# Design review: a minibinder for a putative HhdD isomerase

The starting design is a 63-residue, three-helix minibinder whose first two helices sit against the putative bifunctional HhdD isomerase and cyclase/dehydrase from Mycobacteroides. All structures and binding outcomes here are computed predictions, not laboratory measurements.

Target, possibly one domain of the enzyme: MHQTPFHFDEVRVRPADTTFPGQRALRVGKLDVELHELGPAHTVGDAIAFLPEHKVLFSGDLLTHAIVKVVWSGSIPNWIAALERIRTFGAKTVVPGHGPVLAGAEIDAAIDRGIAFWSDLHEQANRLYDLGTPVEDAAARMDVTKYPEAAVTLPIIIAAIYHECDPEIPFQSLTQALESISGQLAEAAAGPR

Starting design: MSPEEIARRVTAGAAPYMKSEEAGIEMVLDFGDFYADELFKNDAQLERFKEAAREIISEIFNQ

Folding the sequences together gives this model.
Amino acid sequence: MHQTPFHFDEVRVRPADTTFPGQRALRVGKLDVELHELGPAHTVGDAIAFLPEHKVLFSGDLLTHAIVKVVWSGSIPNWIAALERIRTFGAKTVVPGHGPVLAGAEIDAAIDRGIAFWSDLHEQANRLYDLGTPVEDAAARMDVTKYPEAAVTLPIIIAAIYHECDPEIPFQSLTQALESISGQLAEAAAGPR
Amino acid sequence: MSPEEIARRVTAGAAPYMKSEEAGIEMVLDFGDFYADELFKNDAQLERFKEAAREIISEIFNQ
């Protein structure tokens, strides 16, 4: 198992010699680092780091291997835009906040999967909202068979999309989503009857 | 909510999509790793979650 704790004390950050418009450049040791703010998507202030000399991009939670995705305080359209923006860096390697490193064709494949996931769920949930479906009823009416990564977090995703339409509808926490799932489902879902 | 109860609920939500025991374990443990800061106070609680999830999924596929 990888030891994953980040030890910030082992990284020295110096002010950059130059600053690019709409982004921040830093030097870390001998490495040029570009910081780009792409949020709000997953959270407010999501950022990526790009090492132009090595073509390495640190994506945080914006782009990972197909892992469960949620929106805490950002927006789905902005997340899609952030994914398209990540593609434009031409990275050879992407290091996510979670899951394995992405390289070569895996990068575009992960971007494409993320955009398809968000676009499809966004379209479905907006349609339900326009039909007047209460937020608590929407999950049962969505088709997520293509997206097993949404299985547990779908109520959070729907709440975020409804919030885009009506700011009075709150984001939902992970705890609230888990409280809506009965422990009895594990026993009832044990294979076909 | 205890790590064990979280494991039960995450597994229950994921169960219709588990293609095999190995795939189910990967899915649920990846969920725990991804959301560890939201769900657990420390690494010990994360490990309790993982142990419980493995046991639940094993029972699903070996019953």
């Amino acid at each position: 198992m990888h030891q994953t704790p980040f030890h910030f004390d082992e990284v020295r950050v110096r002010p950059a010699d130059t600053t690019f418009p709409g982004q921040r450049a830093l030097r870390v040791g001998k490495l040029d680092v570009e910081l780009h703010e792409l949020g709000p998507a997953h959270t407010v202030g999501d950022a990526i780091a790009f090492l132009p000399e090595h073509k390495v991009l640190f994506s945080g939670d914006l782009l990972t291997h197909a892992i469960v995705k949620v929106v805490w305080s950002g927006s789905i359209p902005n997340w899609i835009a952030a994914l398209e923006r990540i593609r434009t860096f031409g990275a050879k390697t992407v290091v996510p906040g979670h899951g394995p490193v992405l390289a070569g064709a895996e990068i575009d494949a992960a971007i494409d999967r993320g955009i398809a996931f968000w676009s499809d769920l966004h379209e479905q949930a907006n349609r339900l909202y326009d039909l007047g479906t209460p937020v608590e009823d929407a999950a049962a009416r969505m088709d997520v068979t293509k997206y097993p990564e949404a299985a547990v977090t779908l109520p959070i995703i729907i709440a975020a999309i409804y919030h885009e339409c009506d700011p009075e509808i709150p984001f939902q926490s992970l705890t609230q989503a888990l409280e809506s799932i009965s422990g009895q489902l594990a026993e009832a879902a044990a294979g076909p009857r | 909510m205890s790590p064990e109860e979280i494991a039960r609920r995450v597994t229950a939500g994921a169960a219709p999509y588990m293609k095999s025991e190995e795939a189910g374990i990967e899915m649920v443990l990846d969920f725990g790793d991804f959301y560890a800061d939201e769900l657990f106070k420390n690494d010990a609680q994360l490990e309790r979650f993982k142990e419980a999830a493995r046991e639940i999924i094993s029972e699903i596929f070996n019953q």

On binder helix 1, Arg9 hydrogen-bonds to the target backbone at Leu178, Glu179 and Ile181, Val10 meets target Val152, and Tyr17 lies against target Val144, Pro148 and Ala151. Helix 2 presents Phe31, Phe34, Tyr35, Glu38 and Leu39 to a largely nonpolar target surface that includes Ile67, Val68, Trp72 and Leu174.

Every mutation is in the binder. Each mutant is built from and compared with the reference, meaning the best design so far.

## Ala12Val

Ala12, on helix 1, rests against target Leu185. Predicted affinity improves over the starting design. Valine reaches target Ile181, Gly183 and Ala188, probably burying more nonpolar surface than alanine can. This mutant becomes the reference.

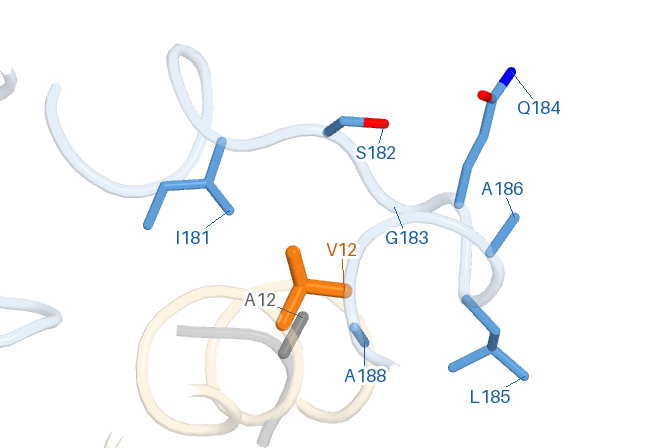
Ala12Val near target Ile181, Gly183, Leu185 and Ala188, with the old side chain gray, the new one orange and target residues blue. The close-ups each come from a single predicted structure, whose polar contacts are dashed; the text goes by what most predictions agree on, which may be fewer bonds.

## Ala15Tyr

Ala15, on helix 1, has no consistent target contact. Ala15Tyr is expected to leave binding about as it is. The ring finds no lasting partner either, and the reference keeps alanine.

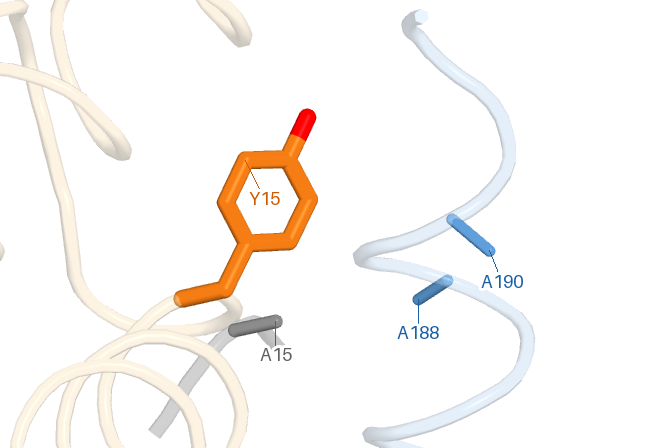
Ala15Tyr with target Ala188 and Ala190.

## Phe34Val and Leu39Ile

In helix 2 of the reference, Phe34 touches target Asp61 and His98, and Leu39 touches target Leu174. With both mutations made, the reference remains the better predicted binder. Val34 offers only a backbone hydrogen bond to target His98, Ile39 keeps the leucine's partner, and binder Met1 loses target Leu178 and Glu179. Lost aromatic packing may contribute, but either mutation could be responsible.

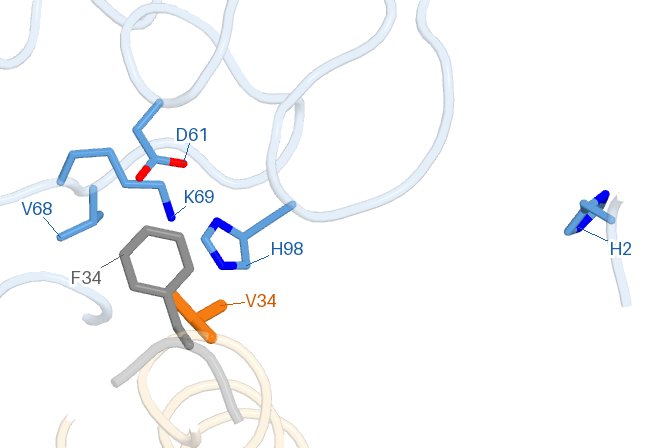
Phe34Val with target Asp61, Val68 and His98.

## Ile60Val and Gln63Arg

Ile60, on helix 3, makes no regular contact, while terminal Gln63 grazes target Arg193. Computed affinity stands roughly level with the reference. Val60 brushes target Leu185 and Ala189, and Arg63 has no stable partner. Such marginal contacts seem to matter little, and neither mutation is kept.

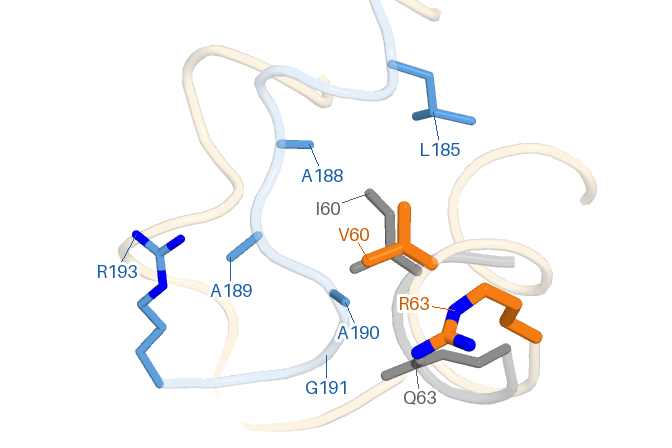
Ile60Val and Gln63Arg with target Leu185, Ala189 and Arg193.

## Tyr17Leu and Ile60Leu

Tyr17 lies against target Thr145, Pro148 and Ala151, whereas Ile60 is unengaged. After these mutations, the complex is predicted to form less readily. Leu17 touches target Pro148 and Glu149, and Leu60 remains unengaged. Losing the broad ring is the likelier cause, though it is not tested alone.

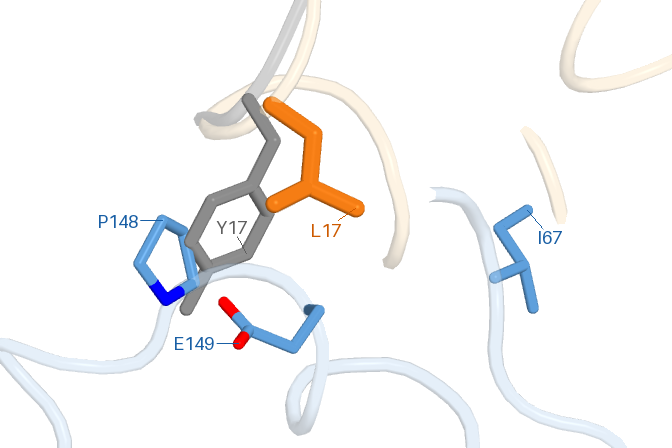
Tyr17Leu with target Pro148 and Glu149, the old binder overlaid on the new pose.

## Leu39Val

Leu39 meets target Leu174. Modelled affinity declines from the reference. Val39 retains that contact, while binder Arg8 gains a hydrogen bond to the backbone of target Gly183 and binder Arg9 loses its packing against target Leu178. Valine, like isoleucine, branches at the beta carbon, which may suit this helical position poorly.

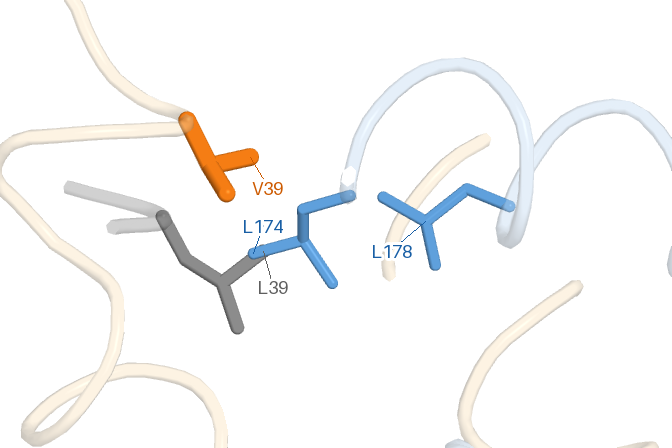
Leu39Val with target Leu174 and Leu178.

## Pro16Val

Pro16, on helix 1, has no settled target partner. Pro16Val is expected to weaken binding. Valine gains no contact, and binder Val10 loses target Val152. Proline's constrained backbone may help position the helix, an indirect effect.

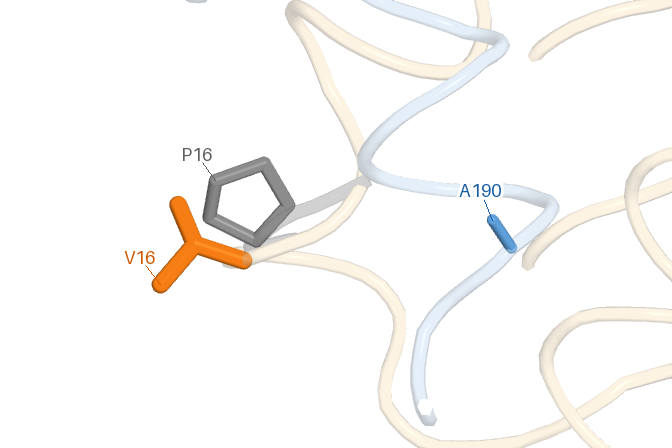
Pro16Val with target Ala190.

## Pro16Trp and Phe61Tyr

Neither Pro16 nor Phe61, on helix 3, holds a target contact. With both replaced, the reference is predicted to be by far the better binder. Trp16 only skims target Pro192, and Tyr61 makes no lasting contact. Binder Val10 again loses target Val152, and binder Tyr17 loses target Thr145. This fits a shaping role for proline, although Phe61Tyr may share the blame.

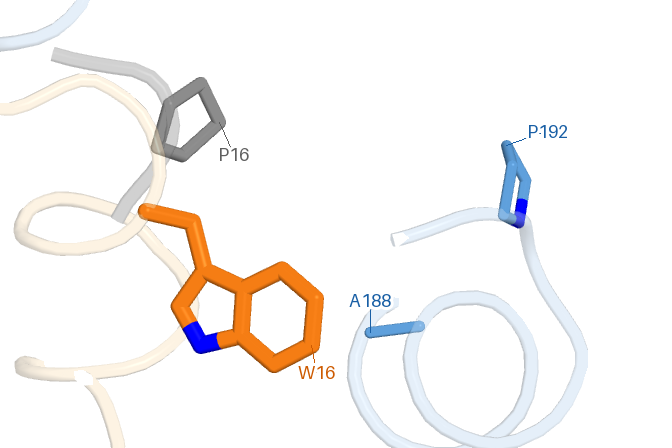
Pro16Trp with target Ala188 and Pro192, the old binder overlaid on the new pose.

## Met1His and Val12Ile

N-terminal Met1 rests on target Leu178 and Glu179, and Val12 on target Ile181, Gly183 and Ala188. Predicted affinity stands far below the reference. His1 scarcely reaches target Glu179, Ile12 meets target Ile181 and Leu185, and binder Arg9 loses its packing with target Ile181. Lost methionine packing, crowding by isoleucine or both could explain the drop.

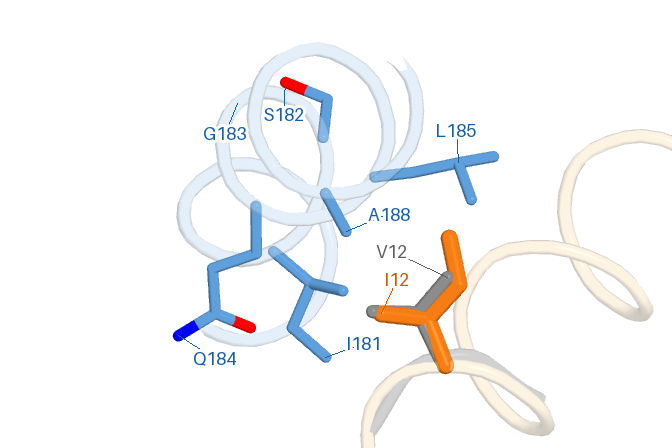
Val12Ile with target Ile181, Gly183, Leu185 and Ala188.

## Val12Ala and Leu29Phe

Val12 contacts target Ile181, Gly183 and Ala188, while Leu29, on helix 2, has no regular partner. The modelled complex forms less readily. Ala12 only brushes target Ile181, Ser182 and Leu185, Phe29 adds no contact, and binder Tyr17 loses target Thr145. This agrees with the earlier preference for valine, leaving the effect of Leu29Phe unknown.

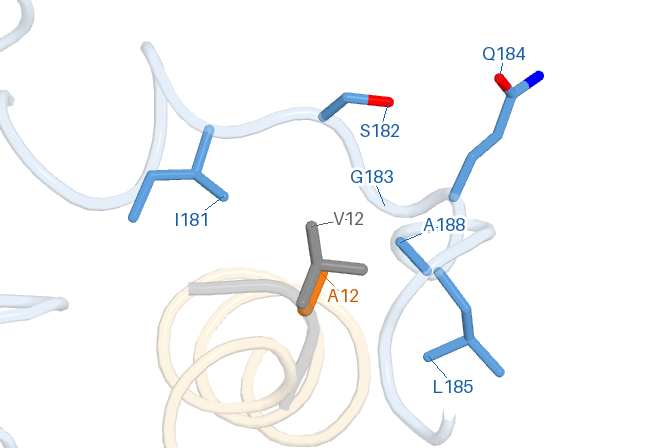
Val12Ala with target Ile181, Ser182 and Leu185.

## Ala14Val

Ala14, on helix 1, lightly touches target Ala151. Predicted affinity declines sharply from the reference. The mutant cannot be placed reliably on the target, so contacts offer no explanation. Branching next to the helix backbone is one possible cause.

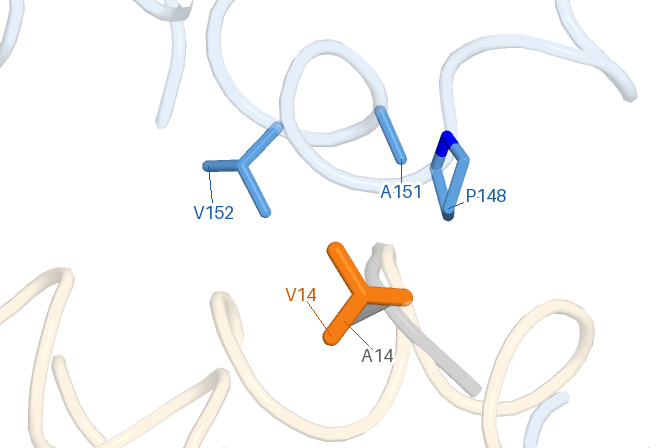
Ala14Val overlaid on the earlier design's pose, with target Pro148, Ala151 and Val152.

## Arg9Tyr

Arg9 hydrogen-bonds to the backbone of target Leu178, Glu179 and Ile181. Arg9Tyr is expected to weaken binding greatly. The mutant's position on the target is uncertain. Arginine can donate hydrogen bonds to several carbonyls at a helix end, an arrangement tyrosine presumably cannot reproduce.

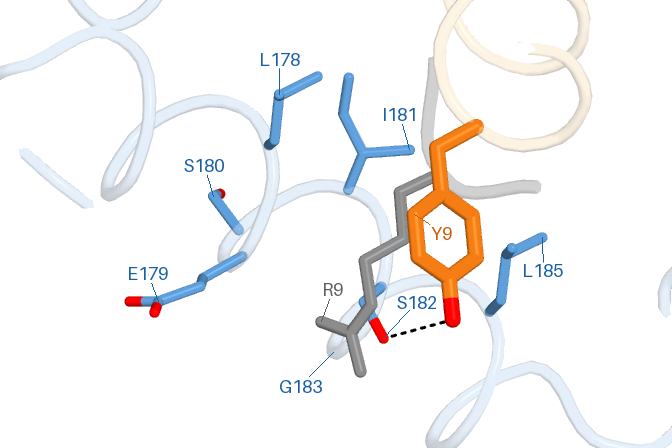
Arg9Tyr with target Leu178, Glu179 and Ile181.

## Tyr17His and Phe31Tyr

Tyr17 covers target Thr145, Pro148 and Ala151, and Phe31 touches target Val152 and Leu174. The reference is predicted to outperform this mutant. His17 retains only target Pro148, and Tyr31 only target Val152. The smaller ring at 17 and the added hydroxyl near nonpolar surface at 31 could each cost packing.

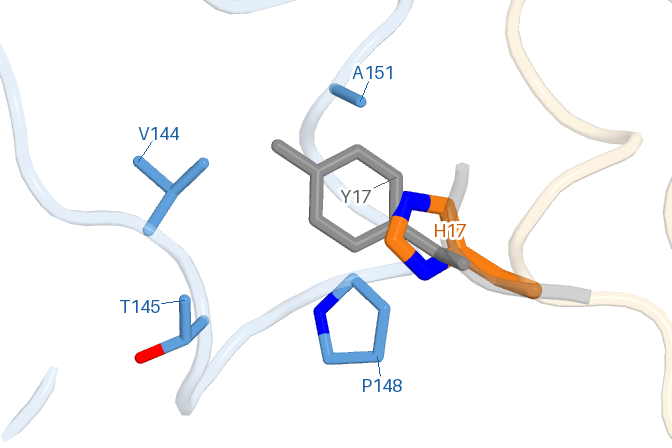
Tyr17His with target Thr145, Pro148 and Ala151.

## Gly13Ala and Ala15Tyr

On helix 1, Gly13 grazes target Ala151, Val152 and Ile181, and Ala15 is unengaged. Computed affinity stands above the reference. Ala13 nestles against target Val152 and Ile181, and Tyr15 against target Ala189 and Pro192. Since Ala15Tyr alone is neutral, the gain probably depends on Ala13, which may fill a gap, steady the helix and help the ring engage. Both join Val12 in the reference.

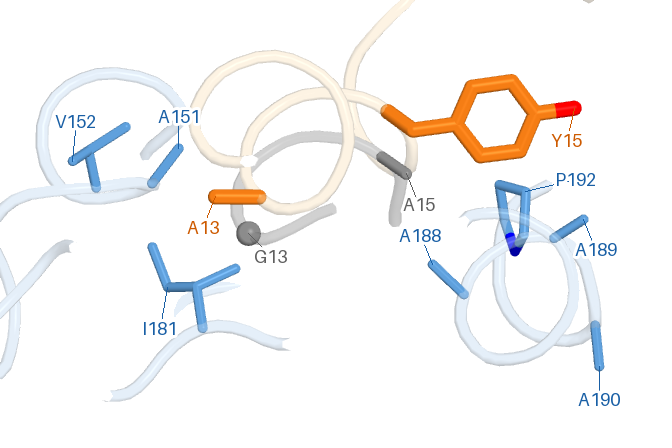
Gly13Ala and Ala15Tyr with target Val152, Ile181, Ala189 and Pro192.

## Tyr15Arg and Tyr17Ser

Tyr15 rests on target Ala189 and Pro192. Tyr17 now hydrogen-bonds to the backbone of target Val144 and touches target Thr145, Tyr147, Pro148 and Ala151. After both mutations, the complex is expected to form less readily. Arg15 holds no contact, and Ser17 keeps only target Pro148. Elsewhere, binder Arg8 and Ala13 gain contacts while binder Ile6 and Ile60 lose them. Reduced aromatic packing is the likely cost, though each ring's share is unknown.

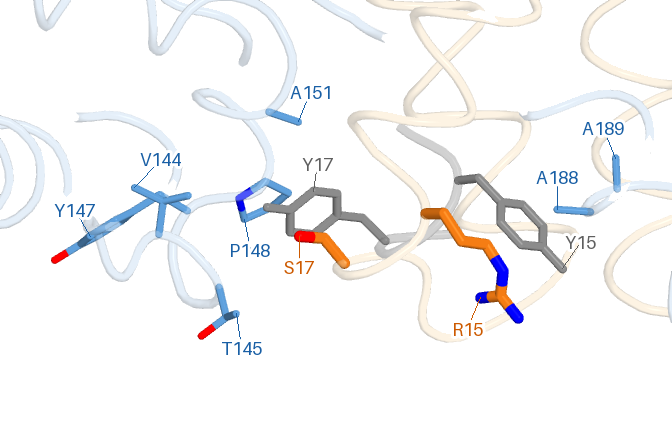
Tyr15Arg and Tyr17Ser with target Val144, Pro148, Ala151 and Ala189.

## Ala14Tyr and Tyr35Phe

Ala14 just reaches target Ala151, and Tyr35 now touches target Lys69, Thr153 and Leu174. Predicted affinity improves over the reference. Tyr14 spans target Ile67, Ala151 and Val152, while Phe35 sits among target Val68, Val70, Trp72, Thr153 and Leu174. Binder Met27 and Asp30 gain target Ile67 and binder Ala13 gains target Ala151, although binder Arg9 loses packing against target Leu178.

Unlike valine, tyrosine is unbranched at the beta carbon, which may let it extend from position 14, and phenylalanine may better suit its nonpolar surroundings. Neither can be credited alone, and both are kept.

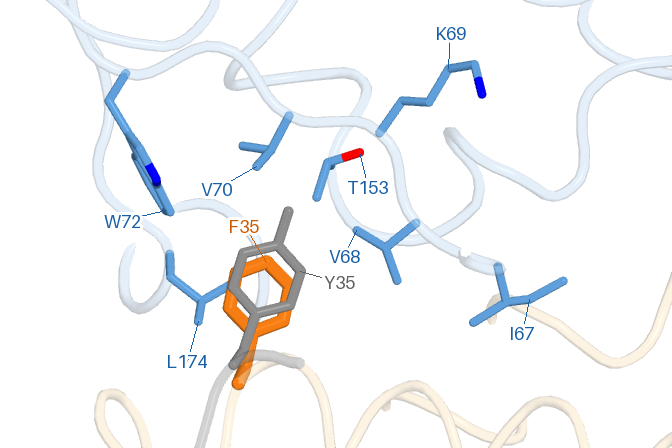
Tyr35Phe with target Val68, Val70, Trp72, Thr153 and Leu174.

## Ala12Val, Gly13Ala, Ala14Tyr, Ala15Tyr and Tyr35Phe together

The best design carries these five mutations. It is predicted to bind far better than the starting design, with a confidently modelled interface.

Final design: MSPEEIARRVTVAYYPYMKSEEAGIEMVLDFGDFFADELFKNDAQLERFKEAAREIISEIFNQ

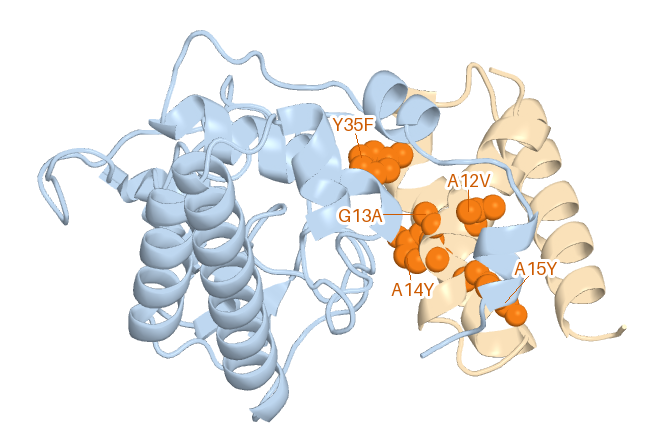
The final complex, with the target pale blue, the binder pale orange and side chains that differ from the start as orange spheres.

## What this target wants from a binder

The predictions favor a mostly nonpolar interface anchored by hydrogen bonds from binder Arg9 to the target backbone. On helix 1, they favor compact side chains (Val10, Val12 and Ala13) against target Val152 and Ile181, followed by aromatic rings: Tyr14 toward target Ile67, Tyr15 toward target Pro192 when accompanied by Ala13, and Tyr17 over target Pro148. On helix 2, they favor Phe31, Phe34 and Phe35 around target Val68, with Leu39 against target Leu174.

Single mutations argue against tyrosine at binder position 9 and valine at 14, 16 or 39. Paired mutations suggest, less firmly, keeping Met1 and avoiding isoleucine at 12, smaller side chains at 17 or 34, and a hydroxyl at 31. No mutant involving helix 3 shows a predicted benefit.